# Reading a Nanobody Interface on a DUF1573 Protein, One Replacement at a Time

The target is a DUF1573 domain-containing protein from Flavobacteriaceae; the sequence used may be one domain of it. DUF stands for "domain of unknown function".

Target sequence: MKIILFLCLLPVLIWGQTKDNIDLIELEIKNRKYNFGNVKQDTLISKTFILKNVSKKDIALNMSSTSCICTEAKLNKNKLAPNEEAKLIMKFDTTGKIGESKVYAIIDSNTEQQFYRFLIFGNVIKKE

The binder is a nanobody, a single antibody domain that reaches its target mainly through three loops, CDR1, CDR2 and CDR3.

Starting nanobody: EVQLVESGGGLVQAGGSLRLSCVASGIGANIYNMAWYRQPPGNERDWVATIVGTLTLYADSVKGRFTVSRDNAKNTLYLQMNSLEPEDTATYYCWDNKRKIWGQGTLVTVSS

The predicted pose of the binder on its target:
């Protein structure tokens, strides 16, 4: 009786619950998207995103790419000790744009996820 | 100094396929973090696709039709373009995201 109870309980508890809780978040990022709404052409859109190291190891961050040359993206630092924060500053130049716009920035890292994608989007209204 | 040279452009019928190549050369050249852009006649240069490591991203207008890839042994970036439409007519450029350099461009013309 005790052996059957042990076999039935052990596999369910170990595999189902503890494994899901081990899927670690290494970088805490509260928001990866920014809707700038409606703006007129020749507006410079700027958004700062916060990345926090919530792991127990040092995290390295590098700017990888953006989705267009109209987008500048910069990290204020490339190395994060545990509990440190970095700022990603994205700028989108709306010159020459009309209508719905999406621009991405990608950060490369030494985390298990490796790549982190940030999005700025909205609608650009023709300047009279 | 790093140089990027595109090739594979030409005239193709609507619905057809074309593969573009971009060869990176010079000291320190690599194709790890690259993009494709295109400039339609009389228009600004538009983003098409990005590849960084194993990550790929596509503009909505080409998603599902275009595939970006690389051959590290040849330092060559590819853009496979399928189901081509007249609106895909443009000069296509490769871009090195780290070094901020362009290739010379290759013209793609899609006829109806």
């Amino acid at each position: 009786m005790k052996i059957i109870l042990f076999l039935c309980l052990l596999p369910v508890l170990i595999w189902g619950q503890t494994k899901d809780n081990i899927d670690l978040i290494e970088l805490e990022i509260k928001n990866r998207k920014y809707n700038f709404g409606n703006v007129k052409q020749d507006t410079l859109i700027s958004k700062t995103f916060i990345l926090k190291n919530v792991s127990k190891k040092d995290i390295a961050l590098n700017m990888s790419s953006t989705s267009c040359i109209c987008t500048e993206a910069k990290l204020n630092k490339n190395k994060l000790a545990p509990n440190e924060e970095a700022k990603l500053i994205m700028k989108f130049d709306t010159t020459g744009k009309i209508g719905e716009s999406k621009v991405y920035a990608i950060i490369d890292s030494n985390t298990e996820q490796q790549f982190y994608r940030f999005l700025i989007f909205g609608n650009v209204i023709k300047k009279e | 100094e790093v140089q990027l040279v595109e090739s594979g452009g030409g005239l193709v019928q609507a619905g057809g396929s074309l593969r573009l190549s971009c060869v990176a050369s010079g000291i320190g050249a690599n194709i790890y973090n690259m993009a494709w852009y295109r400039q339609p006649p009389g228009n600004e240069r538009d983003w098409v696709a990005t590849i960084v490591g194993t990550l790929t991203l596509y503009a909505d207008s080409v998603k599902g039709r275009f595939t970006v890839s690389r051959d590290n042994a040849k330092n060559t970036l590819y853009l496979q373009m399928n189901s081509l439409e007249p609106e895909d007519t443009a000069t296509y450029y490769c871009w090195d995201n780290k070094r901020k350099i362009w290739g010379q461009g290759t013209l793609v013309t899609v006829s109806s």

Residues are numbered sequentially along each chain, so the nanobody numbers follow no antibody scheme. The site on the target combines strand residues (Ser64, Ser65, Lys102, Ile106, Phe115, Arg117) with loop residues (Ser67, Cys68, Ile69, Gln114). It therefore offers small polar serines, a greasy patch around Ile106 and Phe115, and positive charge at Lys102 and Arg117.

Nobody has measured binding here: structures and outcomes alike are computed by a structure prediction model. Each mutant is compared with the parent, the design carried forward so far, and takes its place only if it is predicted to be better.

## 1. Asn33Tyr

Residue 33 of the nanobody lies in CDR1. What happens when its small amide side chain gives way to a large aromatic one?

Result: the mutant is expected to be a much weaker binder, and the parent stays. In the parent, Asn33 hydrogen-bonds to target Ser64, both to its side chain and to its backbone. With Tyr33 the model settles on no reliable pose, so there are no new contacts to read. Tyrosine is probably too bulky to replace asparagine beside this serine.

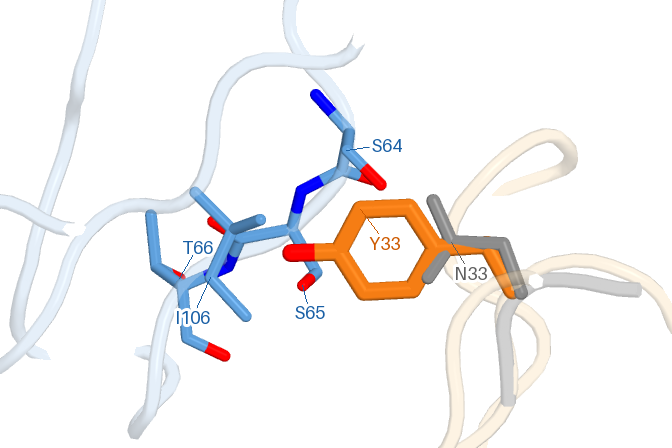
Asn33Tyr laid onto the parent's pose, with the old side chain in gray, the new one in orange and target residues Ser64, Ser65, Thr66 and Ile106 in blue. Throughout, dashed lines are the polar contacts of just the one model drawn; the text follows the consensus of the predictions, so the two can differ.

## 2. Tyr32Asp

Next door in CDR1 is Tyr32. Can a short, negatively charged side chain do the work of an aromatic one?

Result: the replacement is expected to reduce affinity, so the parent is kept. Tyr32 hydrogen-bonds to target Gln114, and the prediction for Asp32 gives no dependable placement in which to look for a substitute contact. Aspartate lacks the ring and the reach of tyrosine, which may be why it falls short.

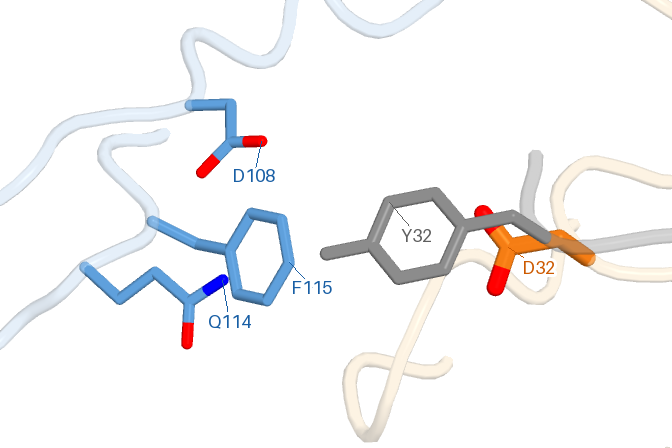
Tyr32Asp, with target residues Asp108, Gln114 and Phe115.

## 3. Asn97Phe

Residue 97 belongs to CDR3. Would a large hydrophobic ring serve better here than a compact polar side chain?

Result: this mutant comes out behind in the prediction, and the parent is unchanged. Asn97 rests against target Ser65, whereas Phe97 leaves the model without a trustworthy pose. A likely reason is that a big greasy ring finds a poor partner in a small polar serine.

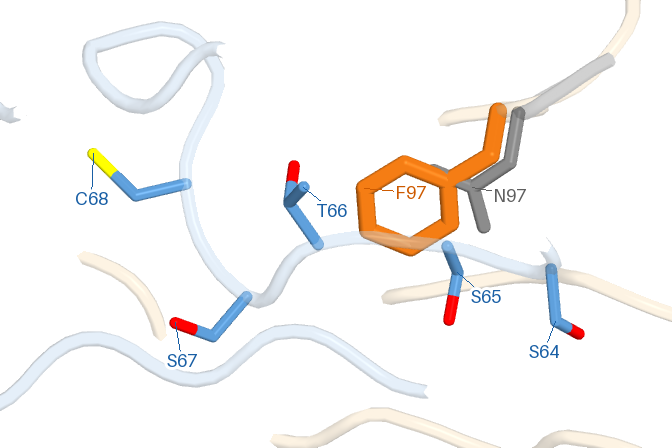
Asn97Phe, with target residues Ser64, Ser65, Thr66, Ser67 and Cys68.

## 4. Leu57Lys

Leu57 sits in CDR2. How does the interface take a positive charge in place of this hydrophobic side chain?

Result: badly; the mutant is expected to be a far weaker binder, and the parent remains. Leu57 packs against target Ile106 and Arg117. Lys57 yields no settled arrangement. The inference is simple: lysine brings a positive charge close to an arginine that is already positive, and gives up greasy contact with the isoleucine.

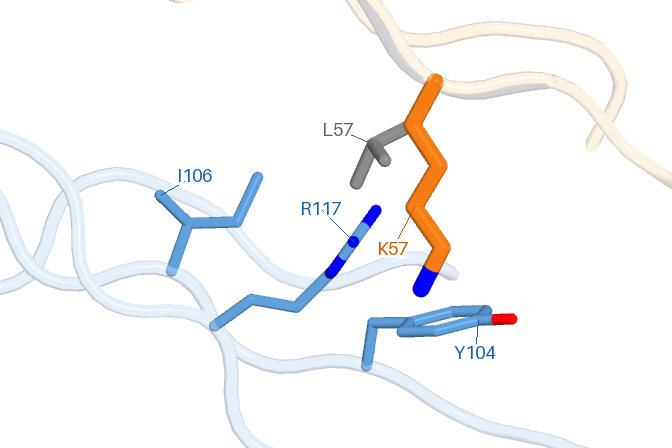
Leu57Lys laid onto the parent's pose, with target residues Tyr104, Ile106 and Arg117.

## 5. Asn33Thr

Back in CDR1, threonine is smaller than asparagine and still polar. Is being small and polar enough at position 33?

Result: the replacement is expected to reduce affinity by a large margin, and the parent holds its place. The hydrogen bonds from Asn33 to the side chain and backbone of target Ser64 have no confirmed successor, because the Thr33 complex is not predicted with confidence. Threonine has a hydroxyl but no amide, and seemingly cannot stand in for asparagine.

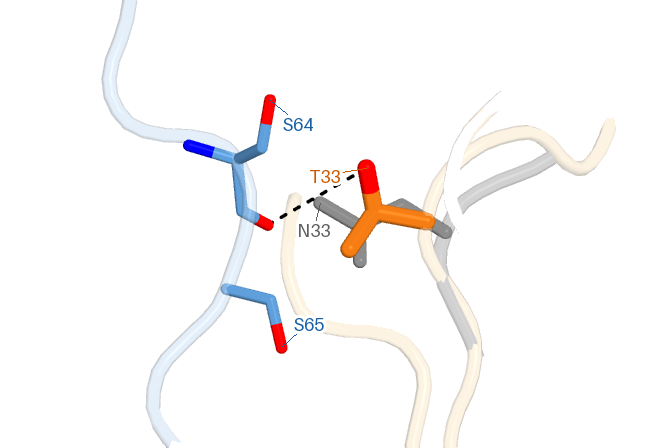
Asn33Thr, with target residues Ser64 and Ser65.

## 6. Asn33Asp with Val52Ile

Two replacements now arrive together. Asn33Asp, in CDR1, keeps the size but adds a negative charge; Val52Ile, in CDR2, slightly enlarges a hydrophobic side chain. Do they shift the balance?

Result: hardly at all; the mutant comes out level with the parent, which is kept. Asp33 exchanges the Ser64 pair of hydrogen bonds for bonds to the side chains of target Ser64 and Ser65 and the backbone of Ser65. Ile52 keeps Val52's packing on Ile106 and Phe115 and adds Ser64 and Ser65. Tyr32 also gains a hydrogen bond to target Asp108. The longer contact list brings no predicted gain, and the two effects cannot be separated.

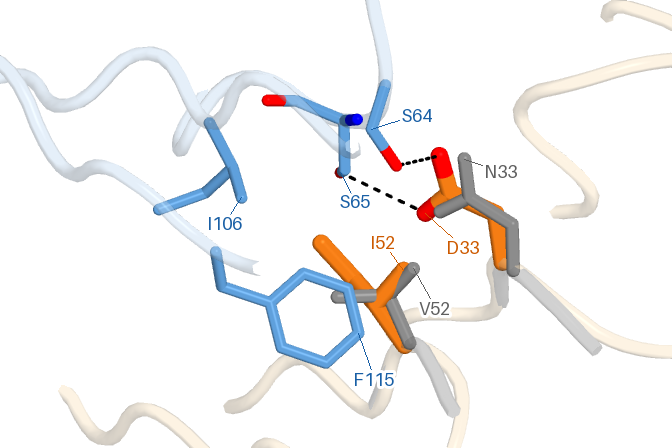
Asn33Asp and Val52Ile, with target residues Ser64, Ser65, Ile106 and Phe115.

## 7. Ile31Leu with Asn97Gln

Here is another pair: Ile31Leu in CDR1, a swap between hydrophobic side chains of equal size, and Asn97Gln in CDR3, which lengthens the side chain but keeps its amide. What should come of two such mild changes?

Result: the mutant is expected to be a stronger binder and becomes the new parent. The contacts do not show why. Residue 31 has no steady contact with the target before or after, and residue 97 packs on target Ser65 in both versions. Nor does this mutant reveal which replacement matters.

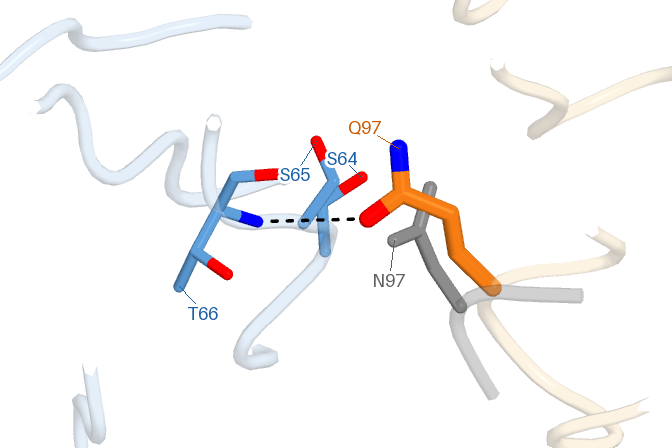
The Asn97Gln replacement, with target residues Ser64, Ser65 and Thr66.

## 8. Asn33Tyr with Leu57Phe

The new parent receives Tyr33 in CDR1, seen earlier on its own, along with Leu57Phe in CDR2. Can a larger hydrophobic partner make Tyr33 tolerable?

Result: no; the mutant falls far behind in the prediction, and the parent stays. Asn33's hydrogen bonds to Ser64 and Leu57's packing on target Tyr104, Ile106 and Arg117 both give way to an unresolved pose. Since Tyr33 alone already carries a large predicted loss, this result says little about Phe57 itself.

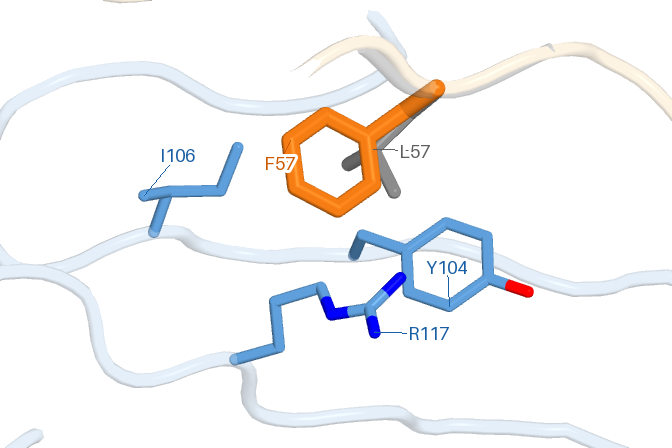
The Leu57Phe replacement laid onto the parent's pose, with target residues Tyr104, Ile106 and Arg117.

## 9. Gly53Trp

Gly53, in CDR2, has no side chain beyond a hydrogen. Is there room here for the largest side chain of all?

Result: apparently not; the mutant is expected to be a much weaker binder, and the parent is retained. Gly53 makes only marginal contact with target Phe115, and Trp53 gives no pose worth trusting. Crowding is the natural suspicion, given the jump in size.

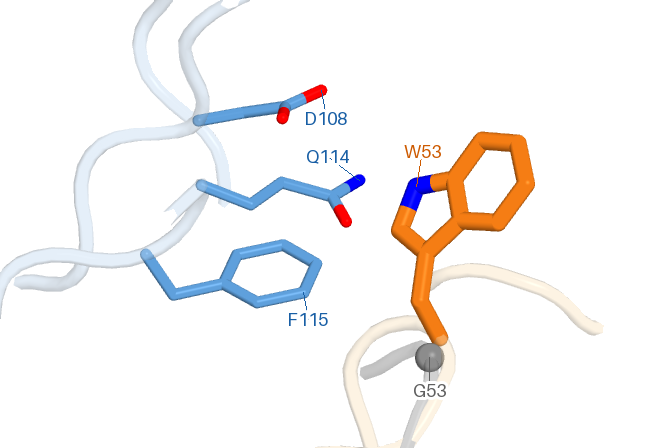
Gly53Trp, with target residues Asp108, Gln114 and Phe115.

## 10. Gln97Asn

This replacement returns CDR3 residue 97 to asparagine while Leu31 stays in place. Does shortening the side chain matter?

Result: it is expected to reduce affinity, and the parent keeps Gln97. Both side chains pack on target Ser65, so the listed contacts do not account for the difference. The comparison is still useful: with Leu31 held constant, glutamine is favored over asparagine, which suggests that Gln97 contributes to the earlier gain. Leu31's share remains unknown.

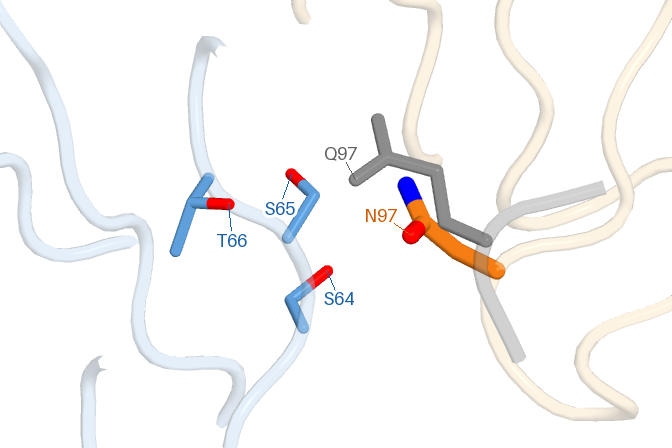
Gln97Asn, with target residues Ser64, Ser65 and Thr66.

## 11. Tyr32Phe with Leu57Ser

In CDR1, Tyr32Phe removes only a hydroxyl; in CDR2, Leu57Ser swaps a hydrophobic side chain for a small polar one. How much can the interface spare?

Result: not this much; the mutant comes out far behind, and the parent stands. Tyr32's hydrogen bond to target Gln114 is one that phenylalanine's side chain cannot make. Leu57's packing on Tyr104, Ile106 and Arg117 is more than a small serine is likely to match. No firm pose emerges, and the blame cannot be divided between the two.

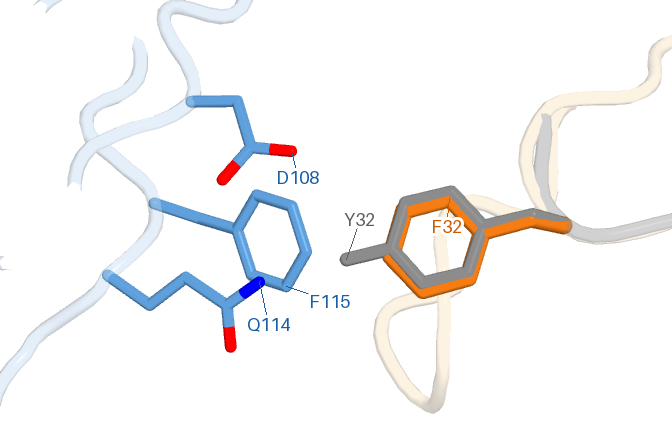
The Tyr32Phe replacement laid onto the parent's pose, with target residues Asp108, Gln114 and Phe115.

## 12. Tyr32Trp

Tryptophan keeps an aromatic ring at CDR1 position 32 but is larger and has no hydroxyl. Is aromatic character sufficient?

Result: it seems not, as affinity is expected to drop sharply; the parent is unchanged. The parent's Tyr32 hydrogen-bonds to target Gln114, while the Trp32 complex stays undefined. Extra bulk, the missing hydroxyl, or both may be responsible.

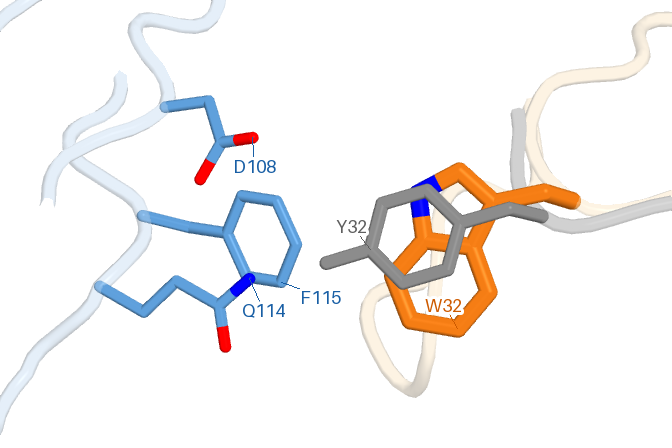
Tyr32Trp, with target residues Asp108, Gln114 and Phe115.

## 13. Gly53Tyr

Tyrosine is smaller than tryptophan and carries a polar hydroxyl. Does CDR2 position 53 accept it?

Result: the mutant is expected to be a far weaker binder, so glycine stays in the parent. Gly53 only grazes target Phe115, and once again the model finds no convincing pose for the aromatic version. Together with Trp53, this points to a position that does not welcome large rings.

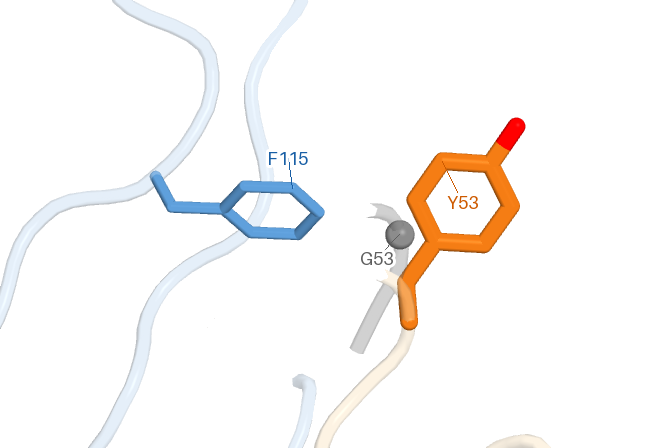
Gly53Tyr, with target residue Phe115.

## 14. Thr50Ile

Thr50 lies in CDR2. What follows when its hydroxyl is traded for a larger, fully hydrophobic side chain?

Result: the replacement is expected to enhance affinity, and the mutant becomes the parent. Thr50 has only slight contact with target Ser65, Thr66 and Ile106, while Ile50 packs on Ser67. Elsewhere, Trp95 gains packing on Ile69, Tyr37 loses its packing there, and Leu57 loses Ile106. The gain plausibly reflects the added hydrophobic surface, though the contact changes are mixed.

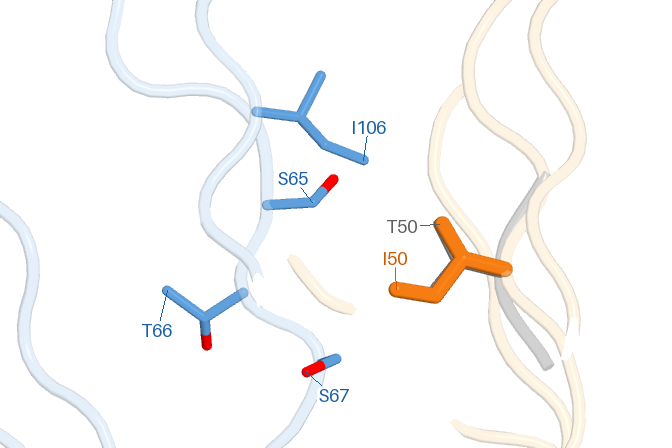
Thr50Ile, with target residues Ser65, Thr66, Ser67 and Ile106.

## 15. Asn33Leu

Leucine is close to asparagine in size but cannot form side-chain hydrogen bonds. Which property counts at CDR1 position 33?

Result: the mutant comes out behind, and the parent keeps Asn33. Here the model does offer a pose to compare. Asn33's hydrogen bonds to Ser64, Ser65 and the Ser64 backbone are replaced by simple packing on Ser64. Tyr32 newly packs on target Asp108 and Trp47 on Cys68, yet these gains do not make up the deficit. Polarity seems to matter here.

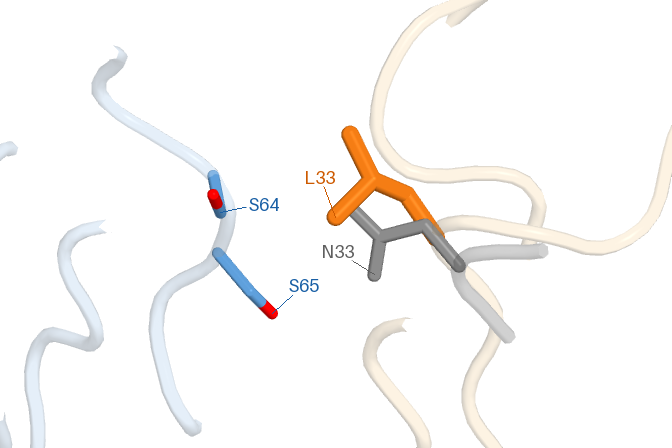
Asn33Leu, with target residues Ser64 and Ser65.

## 16. Leu55Tyr

Leu55 is another hydrophobic CDR2 residue. Would an aromatic ring with a hydroxyl suit its surroundings better or worse?

Result: much better; the mutant is expected to be a far stronger binder and becomes the parent. Leu55 and Tyr55 pack on the same two target residues, Ile106 and Phe115, so the contact list alone does not explain the size of the gain. Tyrosine's larger aromatic surface against this greasy pair is a reasonable inference.

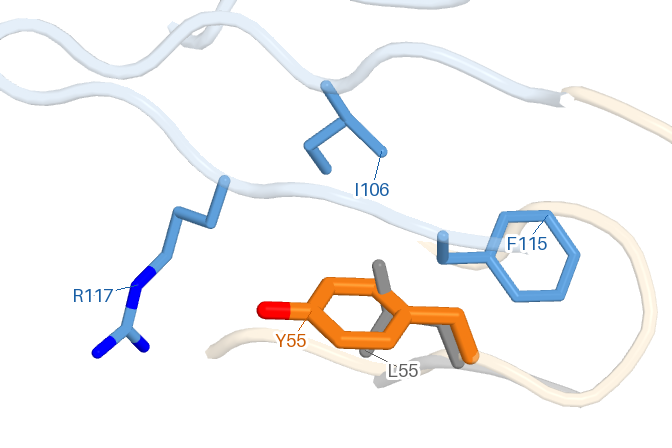
Leu55Tyr, with target residues Ile106, Phe115 and Arg117.

## 17. Val52Gln

Val52 also sits in CDR2. Can a longer, polar amide take over from this compact hydrophobic side chain?

Result: the replacement is expected to reduce affinity greatly, and the parent stays. Val52 packs on target Ile106 and Phe115, whereas Gln52 leaves the complex without a confident pose. A polar side chain is probably a poor match for two hydrophobic neighbors.

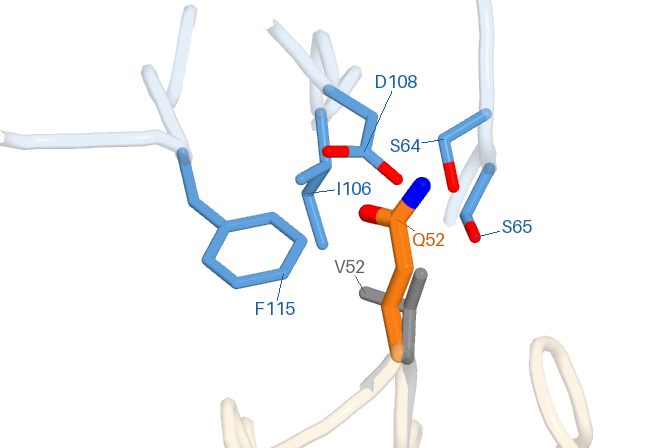
Val52Gln laid onto the parent's pose, with target residues Ser64, Ser65, Ile106, Asp108 and Phe115.

## The final design

The best design overall is the mutant made by Leu55Tyr. It carries Ile31Leu, Thr50Ile, Leu55Tyr and Asn97Gln, and is expected to be a far stronger binder than the starting nanobody.

Final nanobody: EVQLVESGGGLVQAGGSLRLSCVASGIGANLYNMAWYRQPPGNERDWVAIIVGTYTLYADSVKGRFTVSRDNAKNTLYLQMNSLEPEDTATYYCWDQKRKIWGQGTLVTVSS

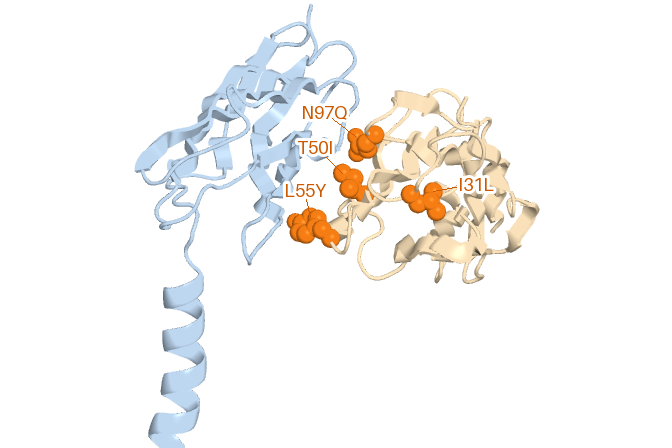
The whole final complex, with the target in pale blue, the nanobody in pale orange and the side chains that differ from the start as orange spheres.

## What this target wants from a binder

The predictions favor a hydrophobic CDR2 facing target Ile106 and Phe115. Position 55 does best with tyrosine, position 50 gains from isoleucine, and position 52 calls for an aliphatic side chain rather than glutamine. Leucine is the safe choice at 57, near Tyr104 and Arg117: lysine alone is heavily disfavored, while phenylalanine and serine were tried only alongside other replacements. Position 53 should stay glycine, since both large aromatic rings fare badly.

In CDR1, the serines at 64 and 65 favor asparagine at position 33. Tyrosine, threonine and leucine all fall behind; aspartate holds level, but only in company with Ile52. Tyrosine is the best choice seen at 32, where it hydrogen-bonds to Gln114 and, in the final model, to Asp108 as well. In CDR3, glutamine is favored at 97, where it packs on Ser65 and hydrogen-bonds to the backbone of Thr66, while phenylalanine is disfavored.

The nanobody framework helps too. Asp60 forms a salt bridge with target Lys102, and Trp102 packs on Ile69, as does Trp95 from CDR3. None of these three was varied, so keeping them is a cautious choice, not a tested lesson. What the predictions advise against is bulk at 53, positive charge near Arg117, and polar side chains against the Ile106 and Phe115 patch.